User: The target is a cold shock domain-containing protein from Bradyrhizobium, and the binder is an antibody Fv.

Target: MSEPVPSFNNRAPNMYTGKIKMWDSDRGFGFIKRDDGGPDAFAHIKHLSAVFRPESGPTVAFDLVIDERNGRERADAIRLA

Starting design: VH: QVQLQESGPGLVKPSETLSLTCTVSGFSISGADWHWVRQAPGKGLEWLGVIDTSGQTGYNTPFTSRLTISVDTSKNQFSLKLSSVTAADTAVYYCARGDGRAFDHWGQGTLVTVSS VL: EIVLTQSPDFQSVTPKEKVTITCRASQSVDKMLHWYQQKPDQSPKLLIKHASDLESGIPSRFSGSGSGTDFTLTINSLEAEDAATYYCQQLIILFTTFGQGTKLEIK

This is the structural model for those sequences.
Amino acid sequence: MSEPVPSFNNRAPNMYTGKIKMWDSDRGFGFIKRDDGGPDAFAHIKHLSAVFRPESGPTVAFDLVIDERNGRERADAIRLA
Amino acid sequence: QVQLQESGPGLVKPSETLSLTCTVSGFSISGADWHWVRQAPGKGLEWLGVIDTSGQTGYNTPFTSRLTISVDTSKNQFSLKLSSVTAADTAVYYCARGDGRAFDHWGQGTLVTVSS
Amino acid sequence: EIVLTQSPDFQSVTPKEKVTITCRASQSVDKMLHWYQQKPDQSPKLLIKHASDLESGIPSRFSGSGSGTDFTLTINSLEAEDAATYYCQQLIILFTTFGQGTKLEIK
Repeated sequence: MSEPVPSFNNRAPNMYTGKIKMWDSDRGFGFIKRDDGGPDAFAHIKHLSAVFRPESGPTVAFDLVIDERNGRERADAIRLA
Repeated sequence: QVQLQESGPGLVKPSETLSLTCTVSGFSISGADWHWVRQAPGKGLEWLGVIDTSGQTGYNTPFTSRLTISVDTSKNQFSLKLSSVTAADTAVYYCARGDGRAFDHWGQGTLVTVSS
Repeated sequence: EIVLTQSPDFQSVTPKEKVTITCRASQSVDKMLHWYQQKPDQSPKLLIKHASDLESGIPSRFSGSGSGTDFTLTINSLEAEDAATYYCQQLIILFTTFGQGTKLEIK
């Protein structure tokens, strides 16, 4: 049994949104202040779309997943909203 | 083990459209950003553009009017179309996977010659 | 646009010597600078990412340093197999750029 795979242009709107609030350029990570008021989501540059500059300020859309290494939530598939 | 392989015609006539496909194996194309880079004979590397996991694209300035990058998730492939080619577009074309904005996996490259 | 300027363009080198290649960015790229090796008729190979992080499988004789605008790739004890063209690359803004390349040949 398989589920449809979303195309890059039609991701479901039930994913999270927020604003990148802090970006450490030297270590390649930051945090997203979530629009839903939940805990800040950890954002690593390898999960950040290459089409925009990694910096604080942009409003982004993302999935929220569990980071296998530490069991905490992190942002995935981070892209401009 | 992640592998990328370019395919497409090696000869394209001037004014026509150059069309290439990169087939990705060992990794889901939905999980990364994907890039096209080219290298004219005897010259350095030139970045063409990127498509991200959401299907948004970024193109190098000289190519914004001629370049289209697209993805076909059902085939685990992404593609390049470059319209209105001239001899200046003769190059080896590489596809590459983005990892933290570095290019950690590259295809073998395919030479495309633009000639009558 | 960020221009990356490498130095030298070409260097003839002797095995076991230390080799240093520089890359200068026209504006700060923080640590978002990467190094590639390309041997003749081969695809580029990622050596170092984020200025100093050695990619898996790359020999420890390779190292990188720098931040902002000035970056260095070092080969501490050159081996004959290191004869290649080396490129720096950044992708922090909308446009990636490569340096013009540094070709190393064995004397």

How does this design sit on the target?

Advisor: All structures and binding outcomes here are computed, not measured. Numbering runs sequentially along the target, heavy chain (HC) and light chain (LC).

The antibody centres on a helix containing target I45 and the loop after it. HC R101 lies against I45 and hydrogen-bonds to the loop's backbone. HC D33 bonds to the backbone of target A50, and HC D52 to S49. LC M32 rests on target I45, and LC I93 on R53. Each step is compared with the reference, the best design so far.

User: What does HC G31→R + G100→E do?

Advisor: The variant is more likely to bind, by the model, and becomes the reference. In CDR-H3, G100 only grazes target I45 and K46, whereas glutamate reaches target H47 and hydrogen-bonds to it. HC R31 brushes target A12, where glycine has no lasting contact. The pose shifts, and HC R101 trades packing against target A50 for K46. The H47 bond is a plausible cause, but this step cannot separate the mutations.

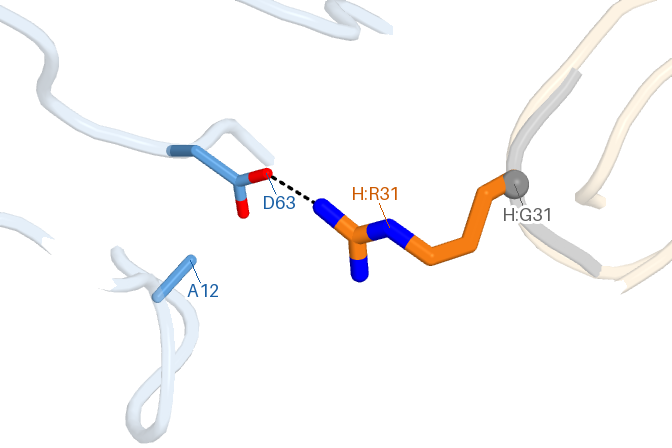
HC G31→R near target A12 and D63, with the old binder laid onto the new pose, the old side chain gray, the new orange and target residues blue. These views use one predicted model apiece and draw its polar contacts as dashes; some don't hold up in repeat predictions, and the text doesn't count them.

User: What about HC S54→L?

Advisor: The model finds binding far less likely. This CDR-H2 serine sits against target R79, and with leucine the antibody cannot be placed reliably. A bulky nonpolar group may fit poorly beside that arginine.

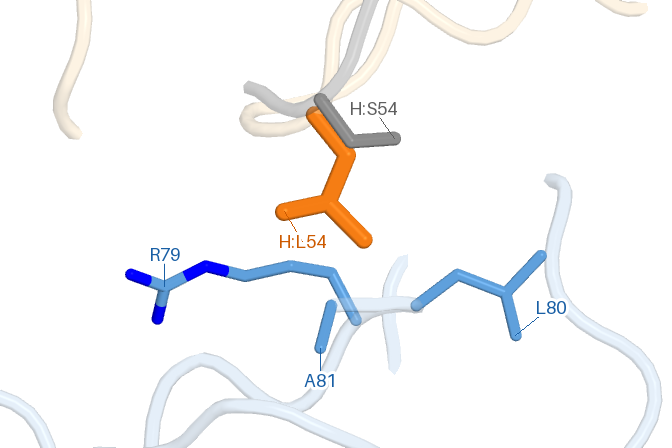
HC S54→L laid onto the earlier pose, with target R79, L80 and A81.

User: And HC V50→Y + LC H50→A?

Advisor: This pair is far less likely to bind, by the model. In the reference, HC V50 lightly touches target A50 and V51, and LC H50 leans on target K46. The variant has no trustworthy pose. Tyrosine could crowd the loop, or alanine could leave K46 unsupported.

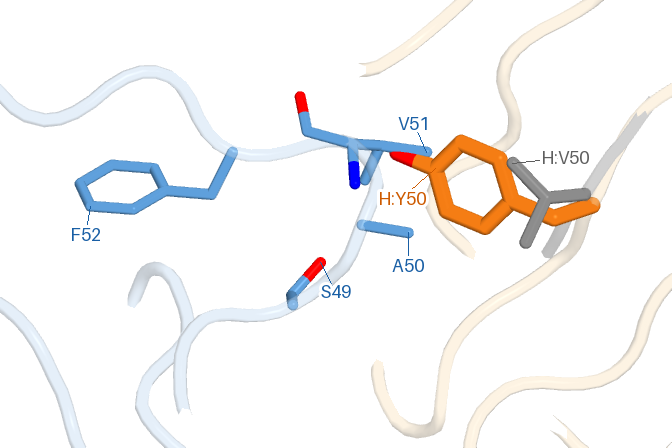
HC V50→Y laid onto the earlier pose, with target S49 through F52.

User: How does HC R31→S + S54→T fare?

Advisor: By the model, it is less likely to bind. HC S31 gives up a faint contact with target A12, while HC T54 still meets target R79. HC E100 also loses its bond to target H47, so the cost may be indirect and could come from either mutation.

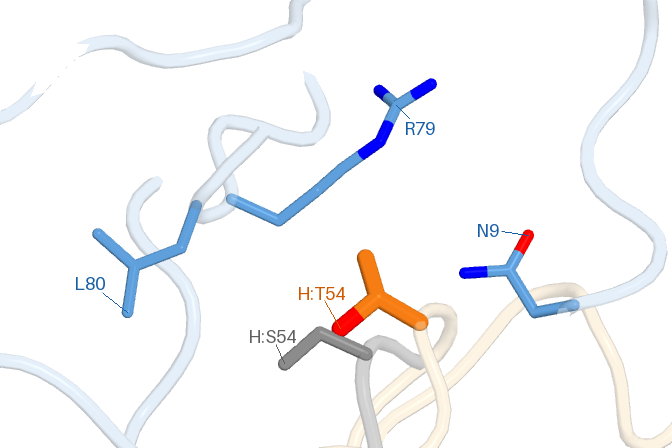
HC S54→T with target N9, R79 and L80.

User: What happens with HC T57→P + E100→G?

Advisor: Binding is predicted to be less likely. Proline, like threonine, only skims target V51. Glycine drops the bond to target H47, the pose shifts, and HC R101 loses its backbone bond to target I45 while gaining one to F52. The contacts point toward the missing glutamate, without clearing the proline.

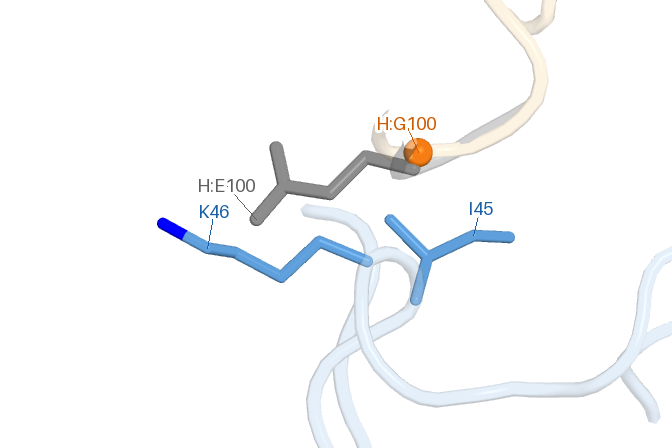
HC E100→G near target I45 and K46, with the old binder laid onto the new pose.

User: And HC E100→G alone?

Advisor: It too is less likely to bind, by the model. The target H47 contact disappears, and HC R101 slides from target K46 toward A50. A new salt bridge between HC R31 and target D76 does not compensate. This isolates the value of the glutamate, which probably anchors CDR-H3 to the helix.

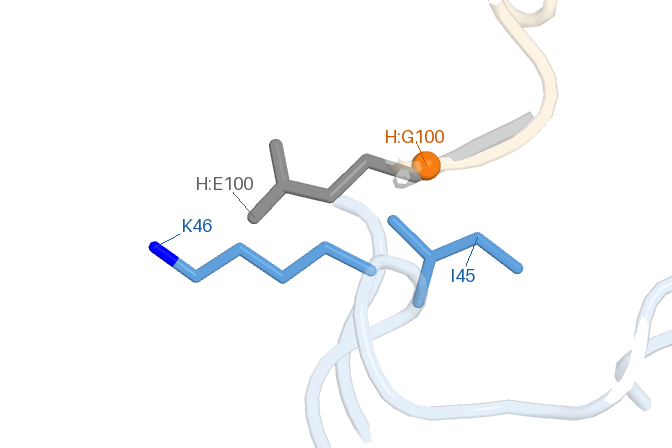
HC E100→G beside target I45 and K46, with the old binder overlaid on the new pose.

User: What does HC D33→M give?

Advisor: A design the model considers far less likely to bind. This CDR-H1 aspartate nestles against target A50 and bonds to its backbone; with methionine, no dependable pose emerges. Methionine is longer and a poor hydrogen-bond acceptor, and either property could matter.

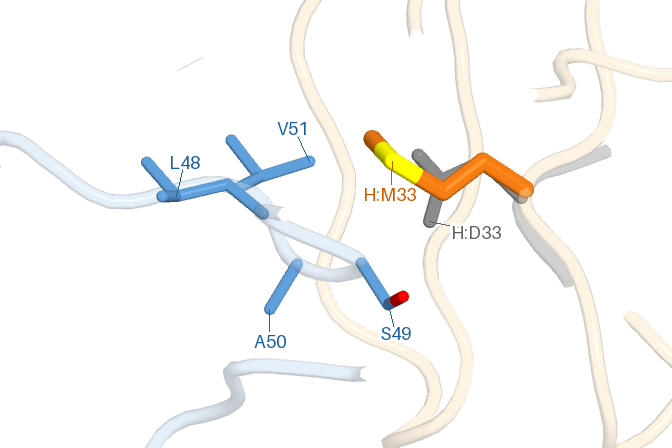
HC D33→M with target L48 through V51.

User: How about LC L94→I?

Advisor: It is about as likely to bind, by the model, so the reference stays. Both side chains rest on target V51. Isoleucine adds contact with target R53 and a backbone-to-backbone bond with A50, while HC S54 leaves target R79. These changes may offset one another.

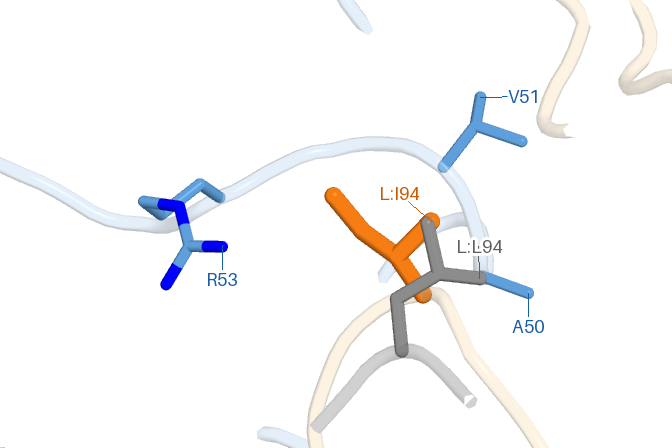
LC L94→I with target A50, V51 and R53.

User: And HC D52→N + E100→G?

Advisor: The model makes this one less likely to bind. Asparagine keeps the hydrogen bond to target S49 but loses aspartate's close fit against S49 and V51. Glycine again forfeits target H47. Since that mutation is costly alone, the asparagine's effect is uncertain.

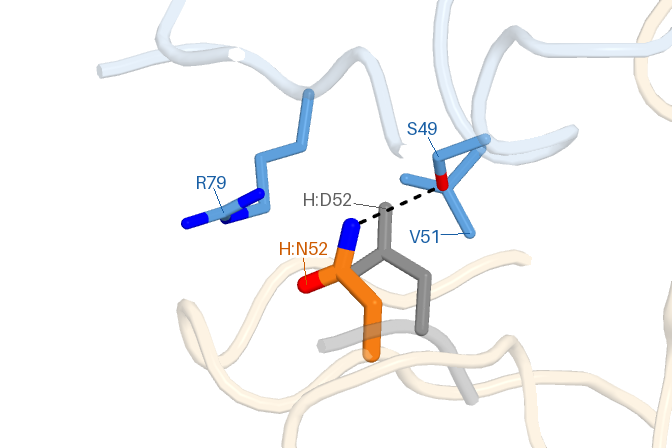
HC D52→N with target S49, V51 and R79.

User: What does HC D33→T do?

Advisor: It leaves the design less likely to bind, by the model. Threonine makes no persistent target contact, and the bond to the target A50 backbone is gone, although LC L91 now touches A50. Together with the methionine result, this suggests that a compact carboxylate suits this edge of the loop.

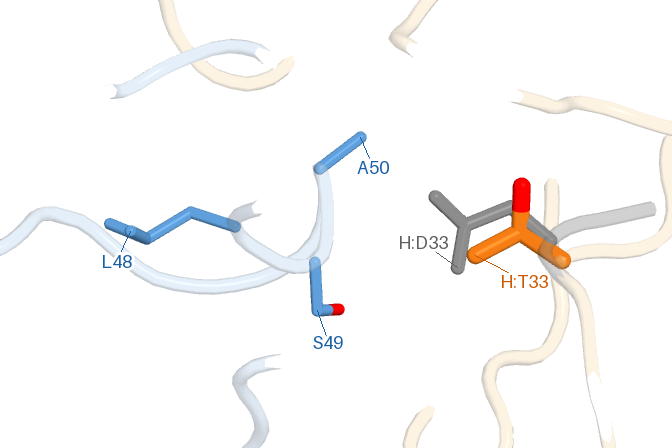
HC D33→T with target L48, S49 and A50.

User: What about LC F95→P?

Advisor: By the model, this variant is more likely to bind, and it becomes the reference. Neither residue holds a contact with the target, so the contacts do not explain the gain. Proline restricts the backbone and might steady CDR-L3.

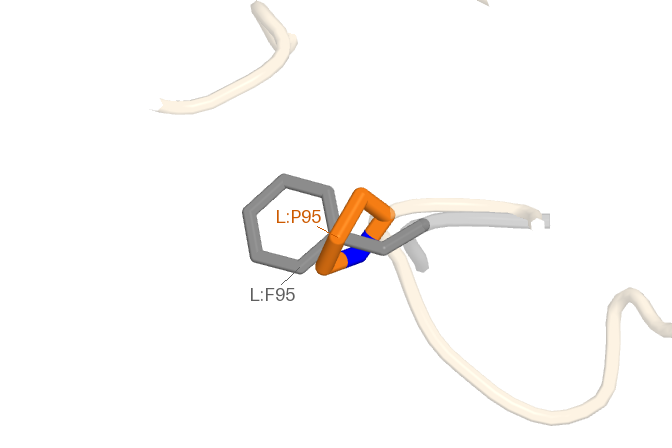
LC F95→P, with no target residue close enough to be drawn.

User: How does LC M32→L + H50→W compare?

Advisor: Binding becomes less likely in the model. Methionine spans target I45 and K46, while leucine reaches only I45. Tryptophan keeps histidine's contact with target K46 and adds H44, but HC E100 loses its bond to target H47. Repacking around the helix may disturb that bond, though neither mutation is isolated.

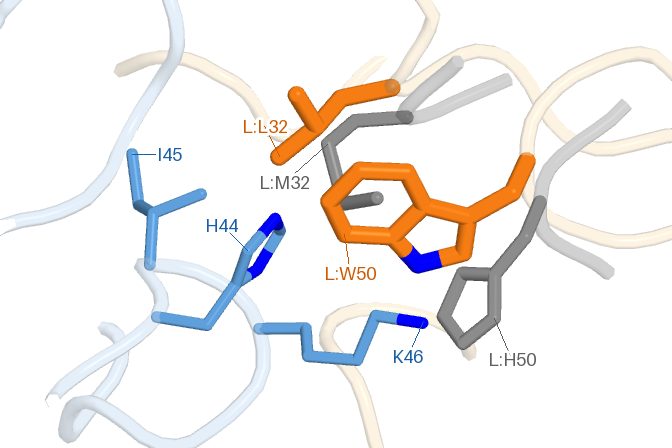
LC M32→L + H50→W with target H44, I45 and K46.

User: And HC R101→Y?

Advisor: It is far less likely to bind, by the model. The arginine lies along target I45 and K46 and hydrogen-bonds to the backbone of I45, L48 and S49. With tyrosine, the placement is uncertain. A rigid ring ending in a hydroxyl probably cannot replace a flexible side chain whose tip donates bonds in several directions.

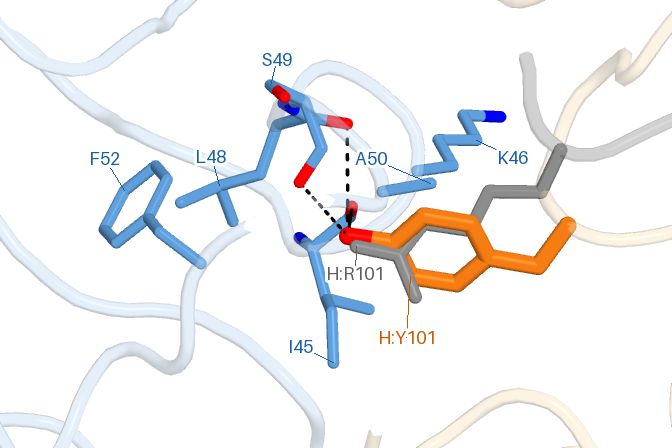
HC R101→Y with target I45, K46, L48, S49, A50 and F52.

User: What comes of HC R101→G + LC D30→L?

Advisor: The pair is predicted to be less likely to bind. Glycine loses the arginine's backbone bonds and merely grazes target K46. LC L30, like the aspartate, makes only glancing contact around target D26 and R27. HC D33 and V50 settle against target A50, apparently too little to compensate. The missing arginine is the likelier cause.

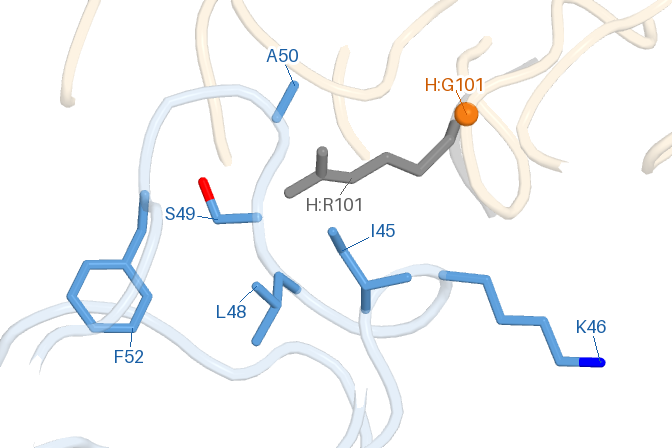
HC R101→G with target I45, K46, L48, S49, A50 and F52.

User: And HC G58→H + R101→G?

Advisor: By the model, binding is far less likely. No reliable pose is found. The arginine is again absent, and histidine adds bulk where HC G58 just brushes target V51. Crowding may deepen the loss, but the histidine is not tested alone.

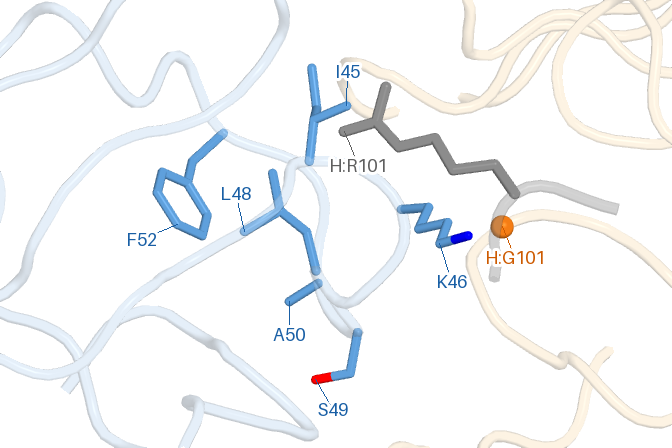
HC R101→G beside target I45, K46, L48, S49, A50 and F52.

User: What does HC A32→S do?

Advisor: The modelled likelihood of binding is essentially unchanged, and the reference stays. Neither residue engages the target consistently, so the added hydroxyl seems to have no partner there.

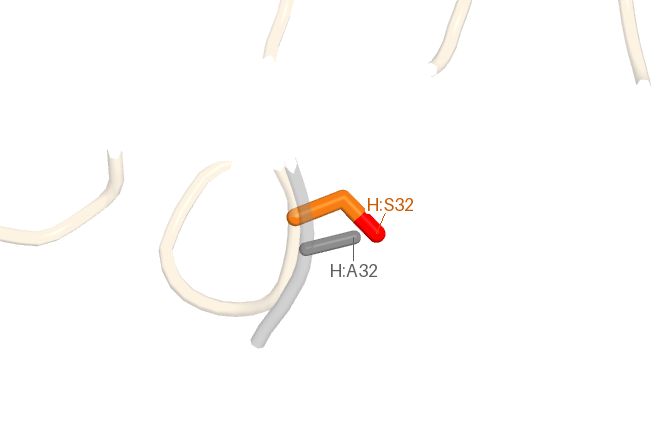
HC A32→S, with no target residue near enough to show.

User: How about HC T53→R + G98→A?

Advisor: This design is more likely to bind, by the model, and becomes the reference. Threonine hardly reaches target R79, whereas HC R53 lies against both A77 and R79. HC position 98 has no stable target contact before or after. HC R101 gains contact with target A50, and LC L94 with V51, while HC D33 loses its bond to A50 and HC R31 a salt bridge to target D63. Arginine's reach may help despite R79's like charge, or alanine may stiffen CDR-H3; the step cannot tell which.

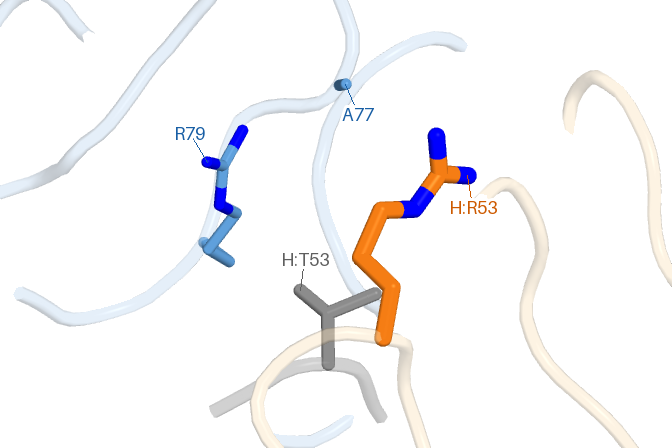
HC T53→R with target A77 and R79.

User: And LC I92→Y + L94→I?

Advisor: The model finds it about equally likely to bind, so neither mutation is kept. LC position 92 still rests on target I45, and position 94 on target A50 and V51, although HC R53 loses contact with target R79. Both sites seem to tolerate these hydrophobic alternatives.

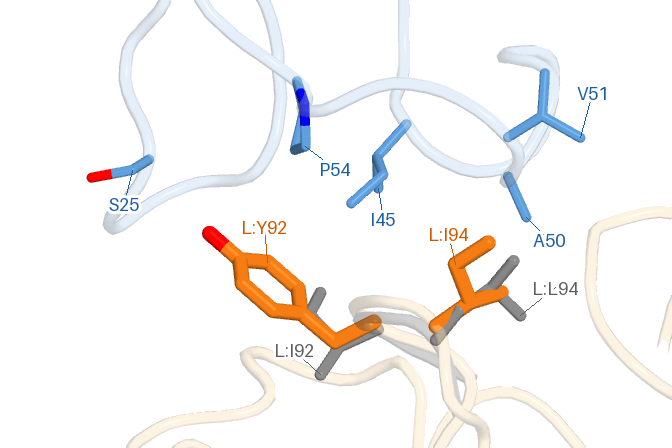
LC I92→Y + L94→I with target S25, I45, A50, V51 and P54.

User: Which design ranks highest overall?

Advisor: The one carrying HC G31→R + T53→R + G98→A + G100→E and LC F95→P. By the model, it is far more likely to bind than the start, and its interface is confidently predicted.

Its sequence: VH: QVQLQESGPGLVKPSETLSLTCTVSGFSISRADWHWVRQAPGKGLEWLGVIDRSGQTGYNTPFTSRLTISVDTSKNQFSLKLSSVTAADTAVYYCARADERAFDHWGQGTLVTVSS VL: EIVLTQSPDFQSVTPKEKVTITCRASQSVDKMLHWYQQKPDQSPKLLIKHASDLESGIPSRFSGSGSGTDFTLTINSLEAEDAATYYCQQLIILPTTFGQGTKLEIK

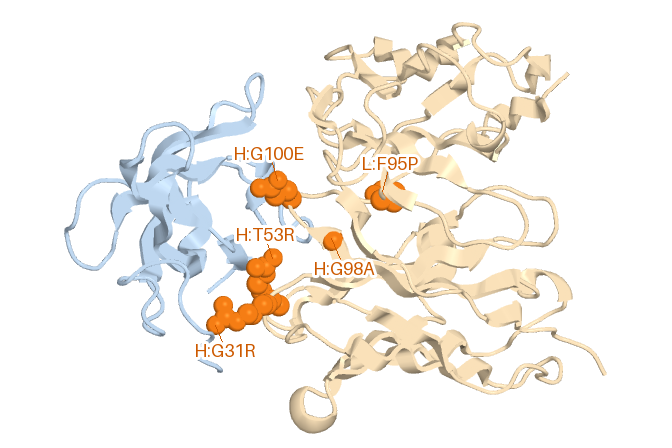
The whole final complex, with the target pale blue, the binder pale orange and side chains that differ from the start as orange spheres.

User: What does this target want from a binder?

Advisor: The predictions favor a polar grip on the target's helix and following loop: arginine at HC 101 for the backbone of I45, L48 and S49, and glutamate at HC 100 for H47. Alongside, HC D52 bonds to target S49, and a small HC S54 and long HC R53 meet target R79. Aspartate is the preferred residue tried at HC 33, although its backbone bond is absent from the top design.

Hydrophobic side chains surround this grip, with LC 32 and 92 on target I45, LC 91 and 94 around A50 and V51, and LC 93 on target R53. LC H50 supports target K46, and proline is favored at LC 95 without direct contact. HC R31 is less well supported, since it is never tested alone and ends up near the like-charged target R11.

The predictions argue against removing HC E100 or R101, placing methionine or threonine at HC 33, or putting leucine at HC 54. They also disfavor both pairs that replace LC H50.